Researcher: The target is an antibiotic biosynthesis monooxygenase from an unclassified Herbaspirillum, possibly one domain of a longer protein. The binder is a 112-residue nanobody, and both chains are numbered sequentially as shown.

Target: MSSSSASSTSAVVFRVDKFVVPAASLDAFITRLRYVHAILVDLPGSVQRHILSQIGGDGEFNVVTFLEWADIDAMTAAVTHVQKRFAEDGFDPKKMVADLGIRADQGFYQKA

Starting nanobody: EVQLVESGGGLVQAGGSLRLSCVASGITFKKSLLAWYRQPPGNERDWVATIGRGITYQADSVKGRFTVSRDNAKNTLYLQMNSLEPEDTATYYCWDFNQYIWGQGTLVTVSS

Structure prediction before any mutation:
Amino acid sequence: MSSSSASSTSAVVFRVDKFVVPAASLDAFITRLRYVHAILVDLPGSVQRHILSQIGGDGEFNVVTFLEWADIDAMTAAVTHVQKRFAEDGFDPKKMVADLGIRADQGFYQKA
Amino acid sequence: EVQLVESGGGLVQAGGSLRLSCVASGITFKKSLLAWYRQPPGNERDWVATIGRGITYQADSVKGRFTVSRDNAKNTLYLQMNSLEPEDTATYYCWDFNQYIWGQGTLVTVSS
């Protein structure tokens, strides 16, 4: 099966989230992103993690997170782990984003 | 208000089939990366299957028996479950990676 069939689990996958973060919220938000990325670093199939700050350009997103997973199975398995850890720590990411006035653009990609 | 509502669960004999549905309101599934999870009694939620744009993935434990699909016109995610076994007994949840929300779950009981 070398086709891009729907059943393949061998392709790397990417999650790229883009944020509009008010200046007053930036330090708090970056701190929370580092907490999340620390959870991810040791998970099976976590390949790359980046928290990016805008240093130029006309785009509205001043923070971007970039995650690479070995395959879709690795990324899907991480969902349960991360949600369990968030519940244990009392962390609600949707509430944080709303409270800090952050707008998010979430995306999932594969190599073209 | 964004909601996911699962249905189609029930009692079925081993070797039987069921079709689960997950209907979204308040969002359009068309762009979503979606998954089915299941939680066996007394256990953690386990990933079952994921569907994105033109791509599907299934856990090894259900490959060949379960098929994930969706109908964007009906804003509905499906799980066709064939050749059911007692170990498939669980509450089945749909999950939207884009919205970070779970449905309420639908119980599937497979009797021997």

Where does the nanobody sit?

Modeller: On a face built from a helix (target I72, D73, T76, V79, Q83), nearby strands (target R15, Q106, F108) and a loop around target S8 and T9. The centre is largely greasy and the rim more polar. Binder W95 and F97 lie over the helix, with framework Y37 and W47 beside them. All structures here are models, and whether a change strengthens, weakens or preserves binding is also judged by computation, not measured.

Researcher: Should L33A/F97W/N98H be considered a gain-of-binding variant? In the parent, L33 in CDR1 packs against target F108. In CDR3, F97 covers target T76, V79 and F108, and N98 hydrogen-bonds through its backbone to target Q106.

Modeller: No, it is predicted to lose binding, and by a wide margin, so the parent stays. The model settles on no reliable pose, leaving no new contacts to read. Perhaps alanine is too small to cover F108, but the three mutations can't be separated.

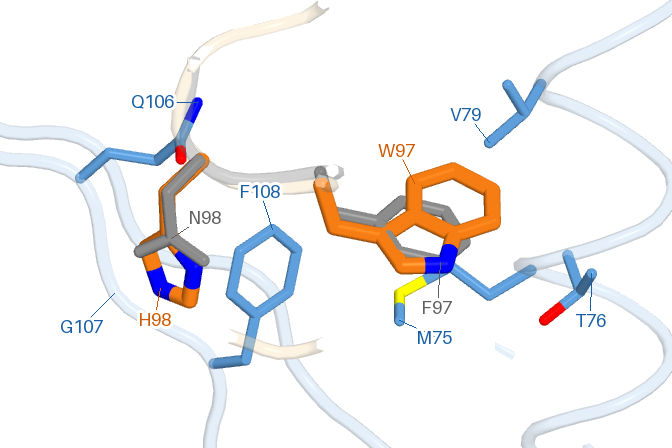
L33A/F97W/N98H: F97W and N98H in orange over the old side chains in gray, laid onto the earlier pose, with target residues including T76, Q106 and F108 in blue. Each close-up shows one of several predicted models, with close polar atoms joined by dashes; the text follows the consensus of the predictions, so the two can differ.

Researcher: Tell me whether Y57I/N98Y affects how the binder binds the target. Y57 in CDR2 packs on target S8, T9 and I72; N98 makes that backbone bond to target Q106.

Modeller: It seems to: binding is predicted to weaken, and the parent is kept. Again no dependable pose emerges. Isoleucine offers no polar group to a loop rich in serine and threonine, which may contribute, though N98Y could equally be at fault.

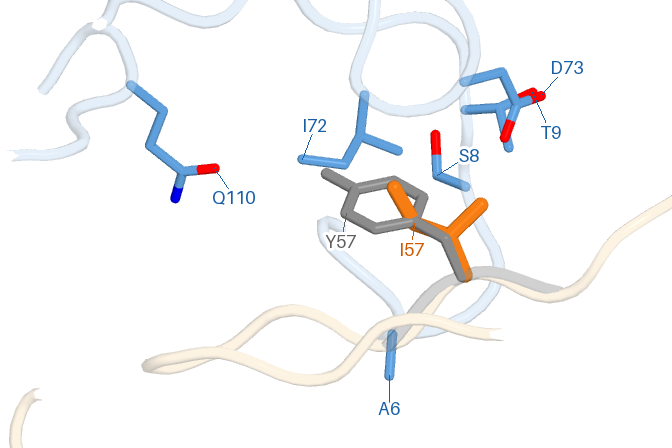
Y57I laid onto the earlier pose, near target S8, T9, I72 and Q110.

Researcher: Would you expect T50R/F97S/Y100E to destabilise the binder–target complex? T50 in CDR2 packs on target I72 and hydrogen-bonds to target T76. F97 covers the greasy patch, and Y100 in CDR3 bonds to target R15 and Q106 while packing on target R15 and K94.

Modeller: Yes, the complex is likely destabilised, so the parent doesn't change. The mutant's placement is too uncertain to assign contacts. Arginine is much larger than threonine and may not fit beside I72, but this mutant can't say which mutation does the harm.

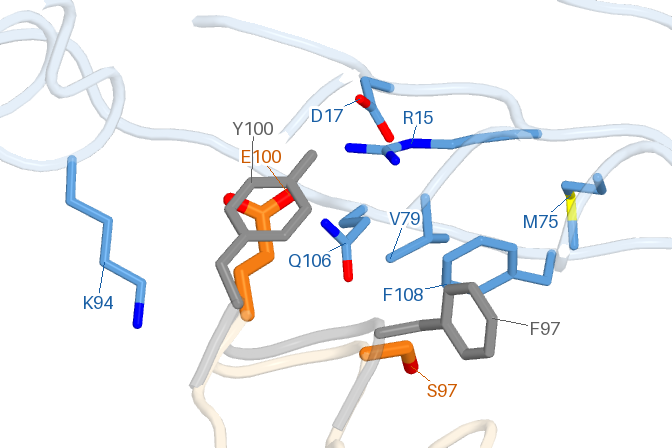
F97S and Y100E laid onto the earlier pose, near target R15, V79, Q106 and F108.

Researcher: What happens to binding if we go with Y57K/Q58H/F97A? Y57 and F97 have the contacts already described; Q58 in CDR2 has no lasting one.

Modeller: Nothing really; it's predicted to be roughly unchanged, and the parent remains. K57 and H58 hold nothing steadily, while A97 still touches target F108. The binder shifts: W95 trades target Q83 for T76, Y100 reaches target V79, and G54's backbone bonds to target Q110. In exchange, W47's packing on T76 and T50's bond to it disappear. The gains may simply offset the losses.

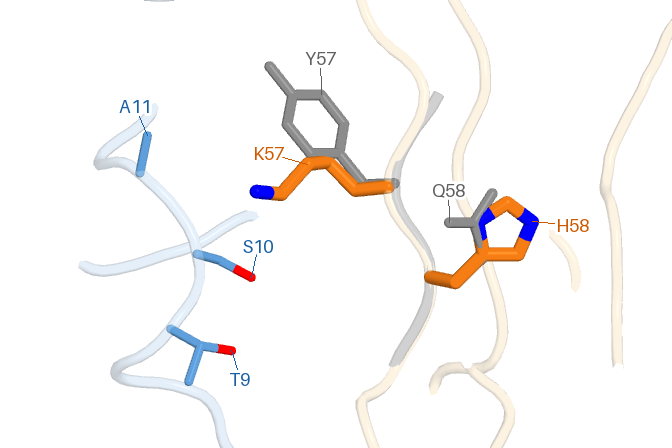
Y57K and Q58H, with the old binder laid onto the new pose, near target T9, S10 and A11.

Researcher: Should N98G be considered a gain-of-binding variant? N98 contacts target Q106 through its backbone.

Modeller: No, binding is predicted to be neutral, and the parent carries on. G98 keeps the same backbone bond, which needs no side chain; that probably explains the tolerance. Elsewhere F97 picks up target M75, and T50 loses its bond to target T76.

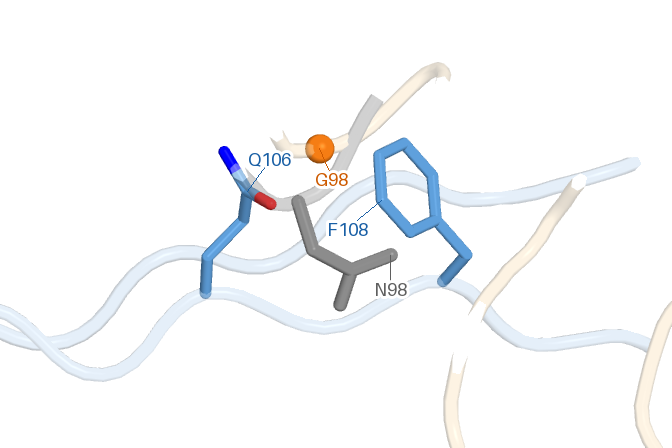
N98G beside target Q106 and F108.

Researcher: Tell me whether R53P/T56I affects how the binder binds the target. Both sit in CDR2: R53 has no steady partner, and T56 only grazes target A6, S7 and S8.

Modeller: It doesn't appear to, by prediction, so the parent holds its place. Neither new residue gains a steady contact, although the pose moves. With so little at stake at either position, a small effect is plausible.

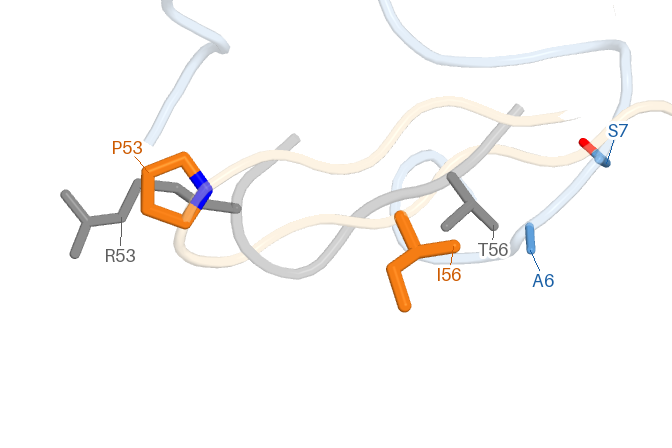
R53P and T56I near target A6 and S7.

Researcher: Would you expect I55R to destabilise the binder–target complex? I55, in CDR2, makes only marginal contact with target A6 and Q110.

Modeller: No, complex stability likely stays the same, and the parent is retained. R55 now packs on target Q110. That residue is uncharged, so arginine's positive charge may gain little here.

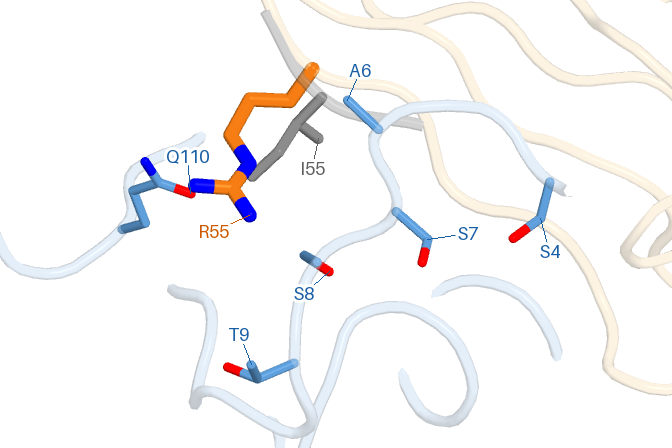
I55R near target A6, S8, T9 and Q110.

Researcher: What happens to binding if we go with I55L, at that same marginal position?

Modeller: Nothing much is expected; binding stays about level and the parent is unchanged. L55 packs on target Q110, while T50 loses its bond to target T76. Leucine and isoleucine are alike in size and greasiness, which fits a neutral result.

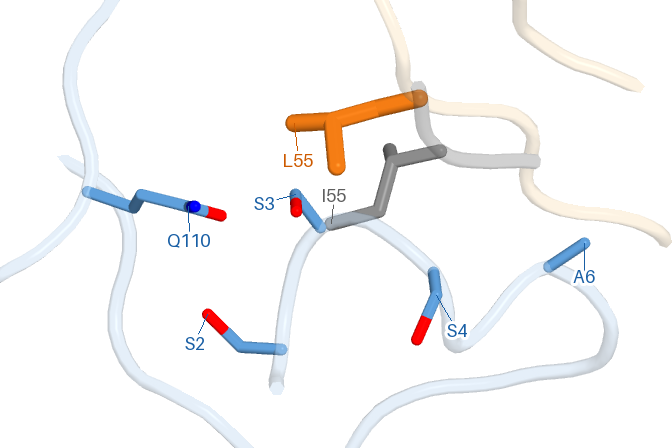
I55L near target S4, A6 and Q110.

Researcher: Should T56D/Y100L be considered a gain-of-binding variant? T56 skims the target's loop, and Y100 bonds to target R15 and Q106 and packs on R15 and K94.

Modeller: No, the prediction is neutral, and the parent stands. D56 finds no steady partner. In a shifted pose, L100 packs on target V79 and Q83 and bonds to Q83 through its backbone. F97 gains target M75, but W47 and T50 lose contacts with target T76. Greasy contact may be making up for the lost polar bonds.

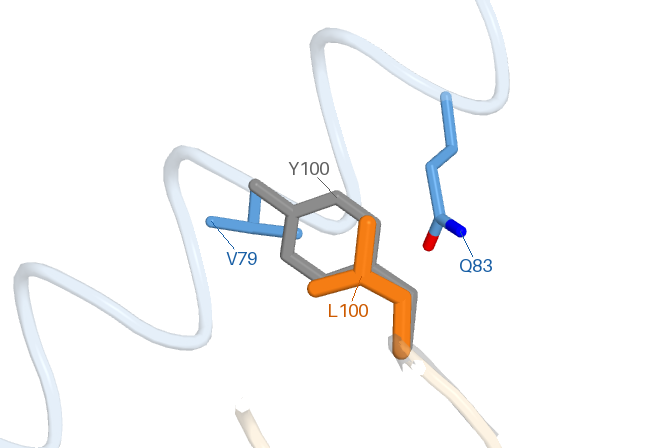
Y100L, with the old binder laid onto the new pose, near target V79 and Q83.

Researcher: Tell me whether Y100E, alone, affects how the binder binds the target. It replaces the same tyrosine and the same contacts with target R15, Q106 and K94.

Modeller: It seems to: binding is predicted to improve, and this mutant becomes the new parent. E100 forms a salt bridge with target R15, and pairing opposite charges is the likely benefit. The pose shifts and T50's bond to target T76 goes. The earlier loss with T50R/F97S/Y100E therefore probably lies with its other mutations or the combination.

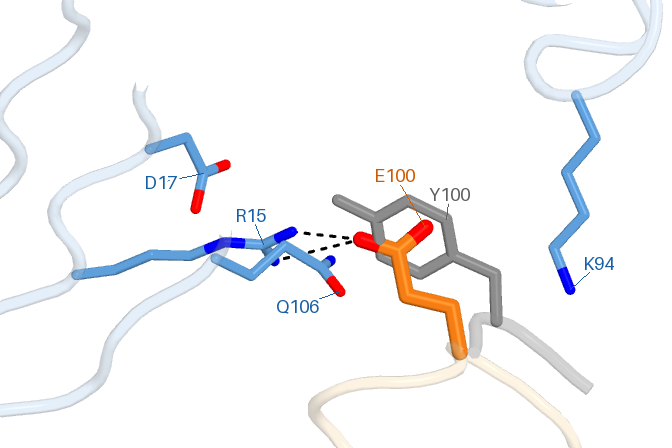
Y100E near target R15, D17, K94 and Q106.

Researcher: Would you expect F97I to destabilise the binder–target complex? In the new parent, F97 packs on target M75, T76 and F108.

Modeller: Yes, the complex is likely destabilised, so the Y100E parent stays. I97 touches target T76, V79 and F108 but gives up M75, and Y37 stops packing on T76. Isoleucine is smaller and lacks an aromatic ring, so it may fill the patch less well. F97A was neutral only alongside other mutations, in a shifted pose.

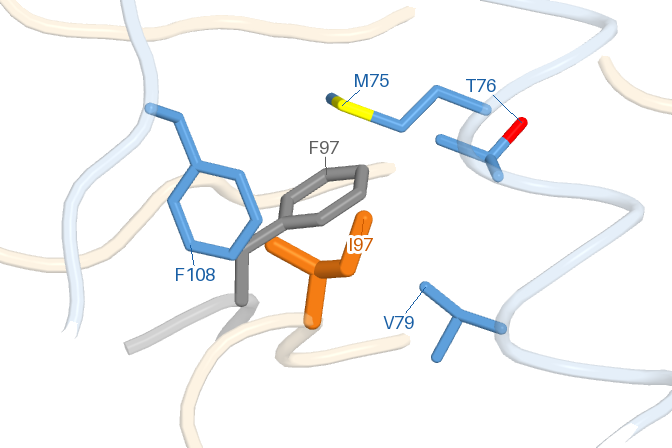
F97I near target M75, T76, V79 and F108.

Researcher: What happens to binding if we go with L33R/T50V/I55T? L33 packs on target F108, T50 on target I72, and I55 brushes target Q110.

Modeller: It is predicted to get much weaker, and the parent survives. No trustworthy pose comes out. A charged arginine facing greasy F108 is a plausible cause, though the mutations arrive together.

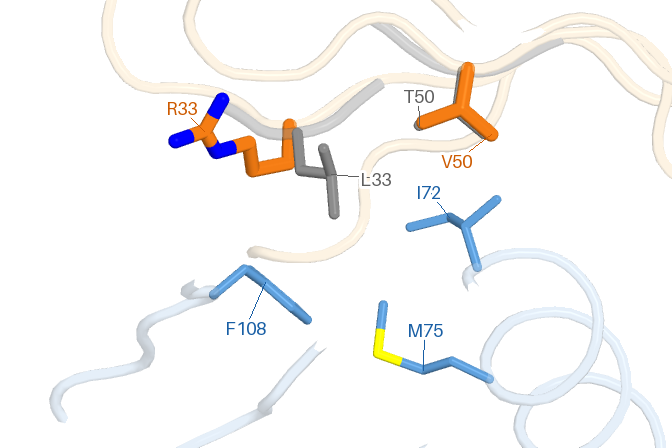
L33R and T50V laid onto the earlier pose, near target I72, M75 and F108.

Researcher: Should L33D/Y57K/I101L be considered a gain-of-binding variant? L33 still covers target F108. Y57 now packs on target S10 and I72 and bonds to target Q110, while I101 in CDR3 skirts target K94.

Modeller: No, a large loss of binding is predicted, and the parent stays put. The model can't place this mutant convincingly either. Aspartate would set a charge against F108, a likely problem, but the other two mutations aren't cleared.

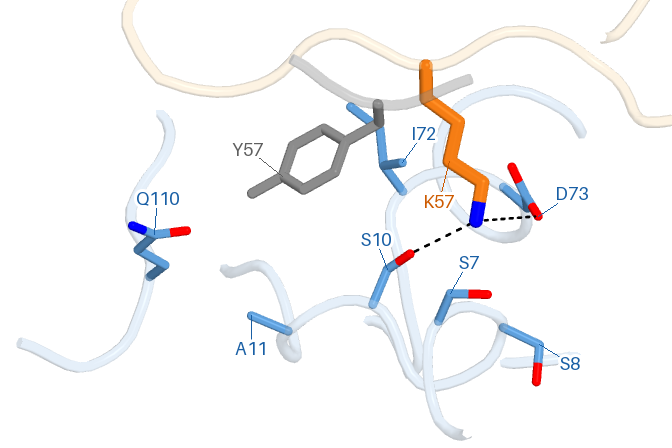
Y57K near target S10, I72, D73 and Q110.

Researcher: Tell me whether Y57E/Q58Y affects how the binder binds the target. Y57 has the contacts just given, and Q58 lightly touches target S8.

Modeller: It seems to: binding is predicted to improve, and this is the new parent. E57 packs on target S10, and its side chain bonds to the backbone of target A11; Y58 holds nothing steadily. W95 gains a bond to target T76, while Q99 loses its backbone bond to target K94. A polar glutamate suits exposed loop backbone, though the pair can't be split.

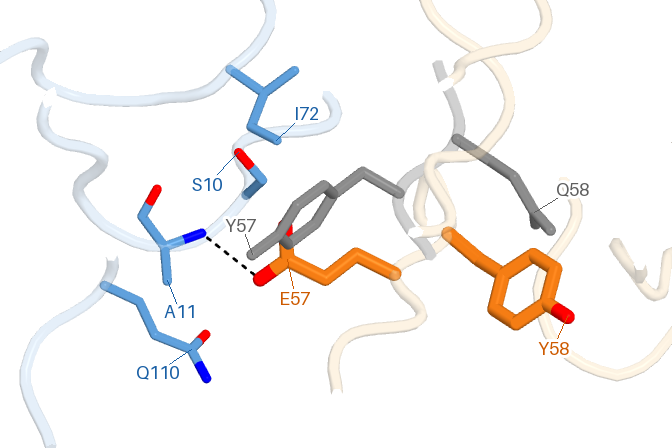
Y57E and Q58Y near target S10, A11, I72 and Q110.

Researcher: Would you expect I55R to destabilise the binder–target complex in this parent, where I55 packs on target Q110?

Modeller: No, the complex is likely stabilised, and I55R is carried forward. R55's side chain bonds to the backbone of target A11 and V12 and packs on target A11, I72 and Q110. Arginine's length and polarity probably let it use this loop. In the starting design it met only Q110, so context matters.

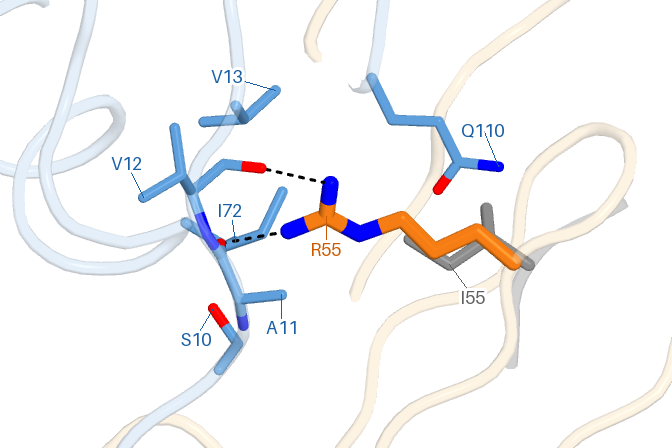
I55R near target A11, V12, I72 and Q110.

Researcher: What happens to binding if we go with R53I/G54D? R53 touches nothing steadily, and G54 barely meets target Q110.

Modeller: It is predicted to improve, giving another new parent. I53 grazes target Q110, and D54 bonds to it through its backbone. That extra bond may help, but it isn't made by the aspartate side chain, so the contacts explain the gain only partly.

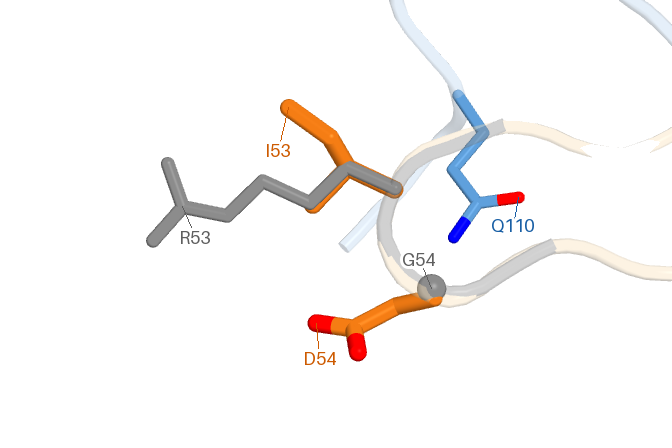
R53I and G54D near target Q110.

Researcher: Should S32H/T56L/Q99L be considered a gain-of-binding variant? These sit in CDR1, CDR2 and CDR3 respectively, and none has a steady target contact.

Modeller: Yes, it is predicted to gain binding, and it becomes the parent. Yet H32 and L56 still touch nothing steadily, and L99 only grazes target K94. R55 now hydrogen-bonds to target Q110 instead of packing on it. The contacts don't really account for the improvement.

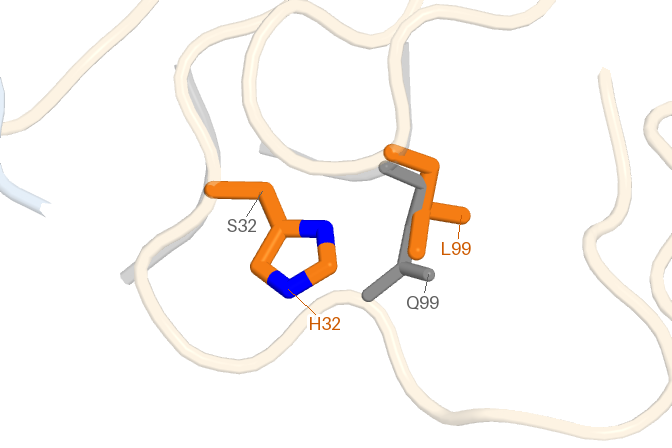
S32H and Q99L, with no target residue close enough to be drawn.

Researcher: Tell me whether L33V/R55E affects how the binder binds the target. L33 packs on target F108; R55 bonds to the backbone of target A11 and V12 and to Q110, and packs on A11 and I72.

Modeller: It seems to: binding is predicted to weaken greatly, so the parent is kept. V33 still packs on F108, but E55 reaches only Q110. D54's backbone bond to Q110 and N98's side-chain bond to target Q106 also vanish. Glutamate is shorter than arginine and oppositely charged, which may cost the loop contacts, though L33V could contribute.

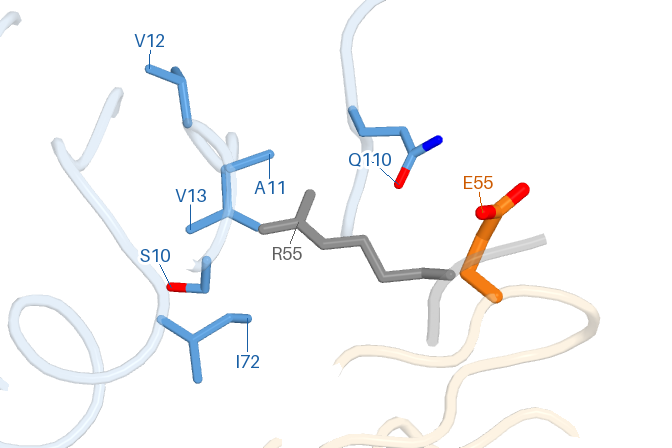
R55E near target S10, A11, V12, I72 and Q110.

Researcher: Which design finishes as the best overall?

Modeller: The S32H/T56L/Q99L mutant, with every change carried into it. It is predicted to bind far better than the start, through a confidently modelled interface.

Final nanobody: EVQLVESGGGLVQAGGSLRLSCVASGITFKKHLLAWYRQPPGNERDWVATIGIDRLEYADSVKGRFTVSRDNAKNTLYLQMNSLEPEDTATYYCWDFNLEIWGQGTLVTVSS

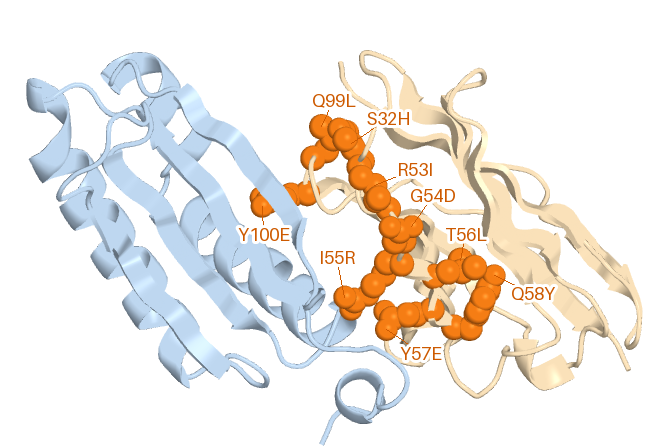
The whole final complex, with the target in pale blue, the binder in pale orange and the side chains changed from the start as orange spheres.

Researcher: So what does this target want from a binder?

Modeller: The predictions favor a greasy centre with well-placed polar groups around it. Keep leucine at 33 against target F108: mutants with alanine, valine, arginine or aspartate there all fall far, though always with other mutations. Keep phenylalanine at 97 over target M75, T76 and F108; isoleucine alone weakens binding, and alanine is tolerated only in one combination. W95, Y37 and W47, never varied, support the same helix.

At 100, choose an acid to pair with target R15, the clearest single gain. At 57, glutamate suits the loop at target S10 and A11, though it came with Q58Y. At 55, arginine helps once the later parent is in place, and swapping it for glutamate looks risky.

At 98, protect the backbone bond to target Q106; glycine is tolerated, while histidine and tyrosine appear only in losing combinations. At 50, threonine is the cautious choice, since arginine and valine were tried only in mutants that lost binding. The changes at 32, 53, 54, 56 and 99 came with gains, but their separate roles remain unknown.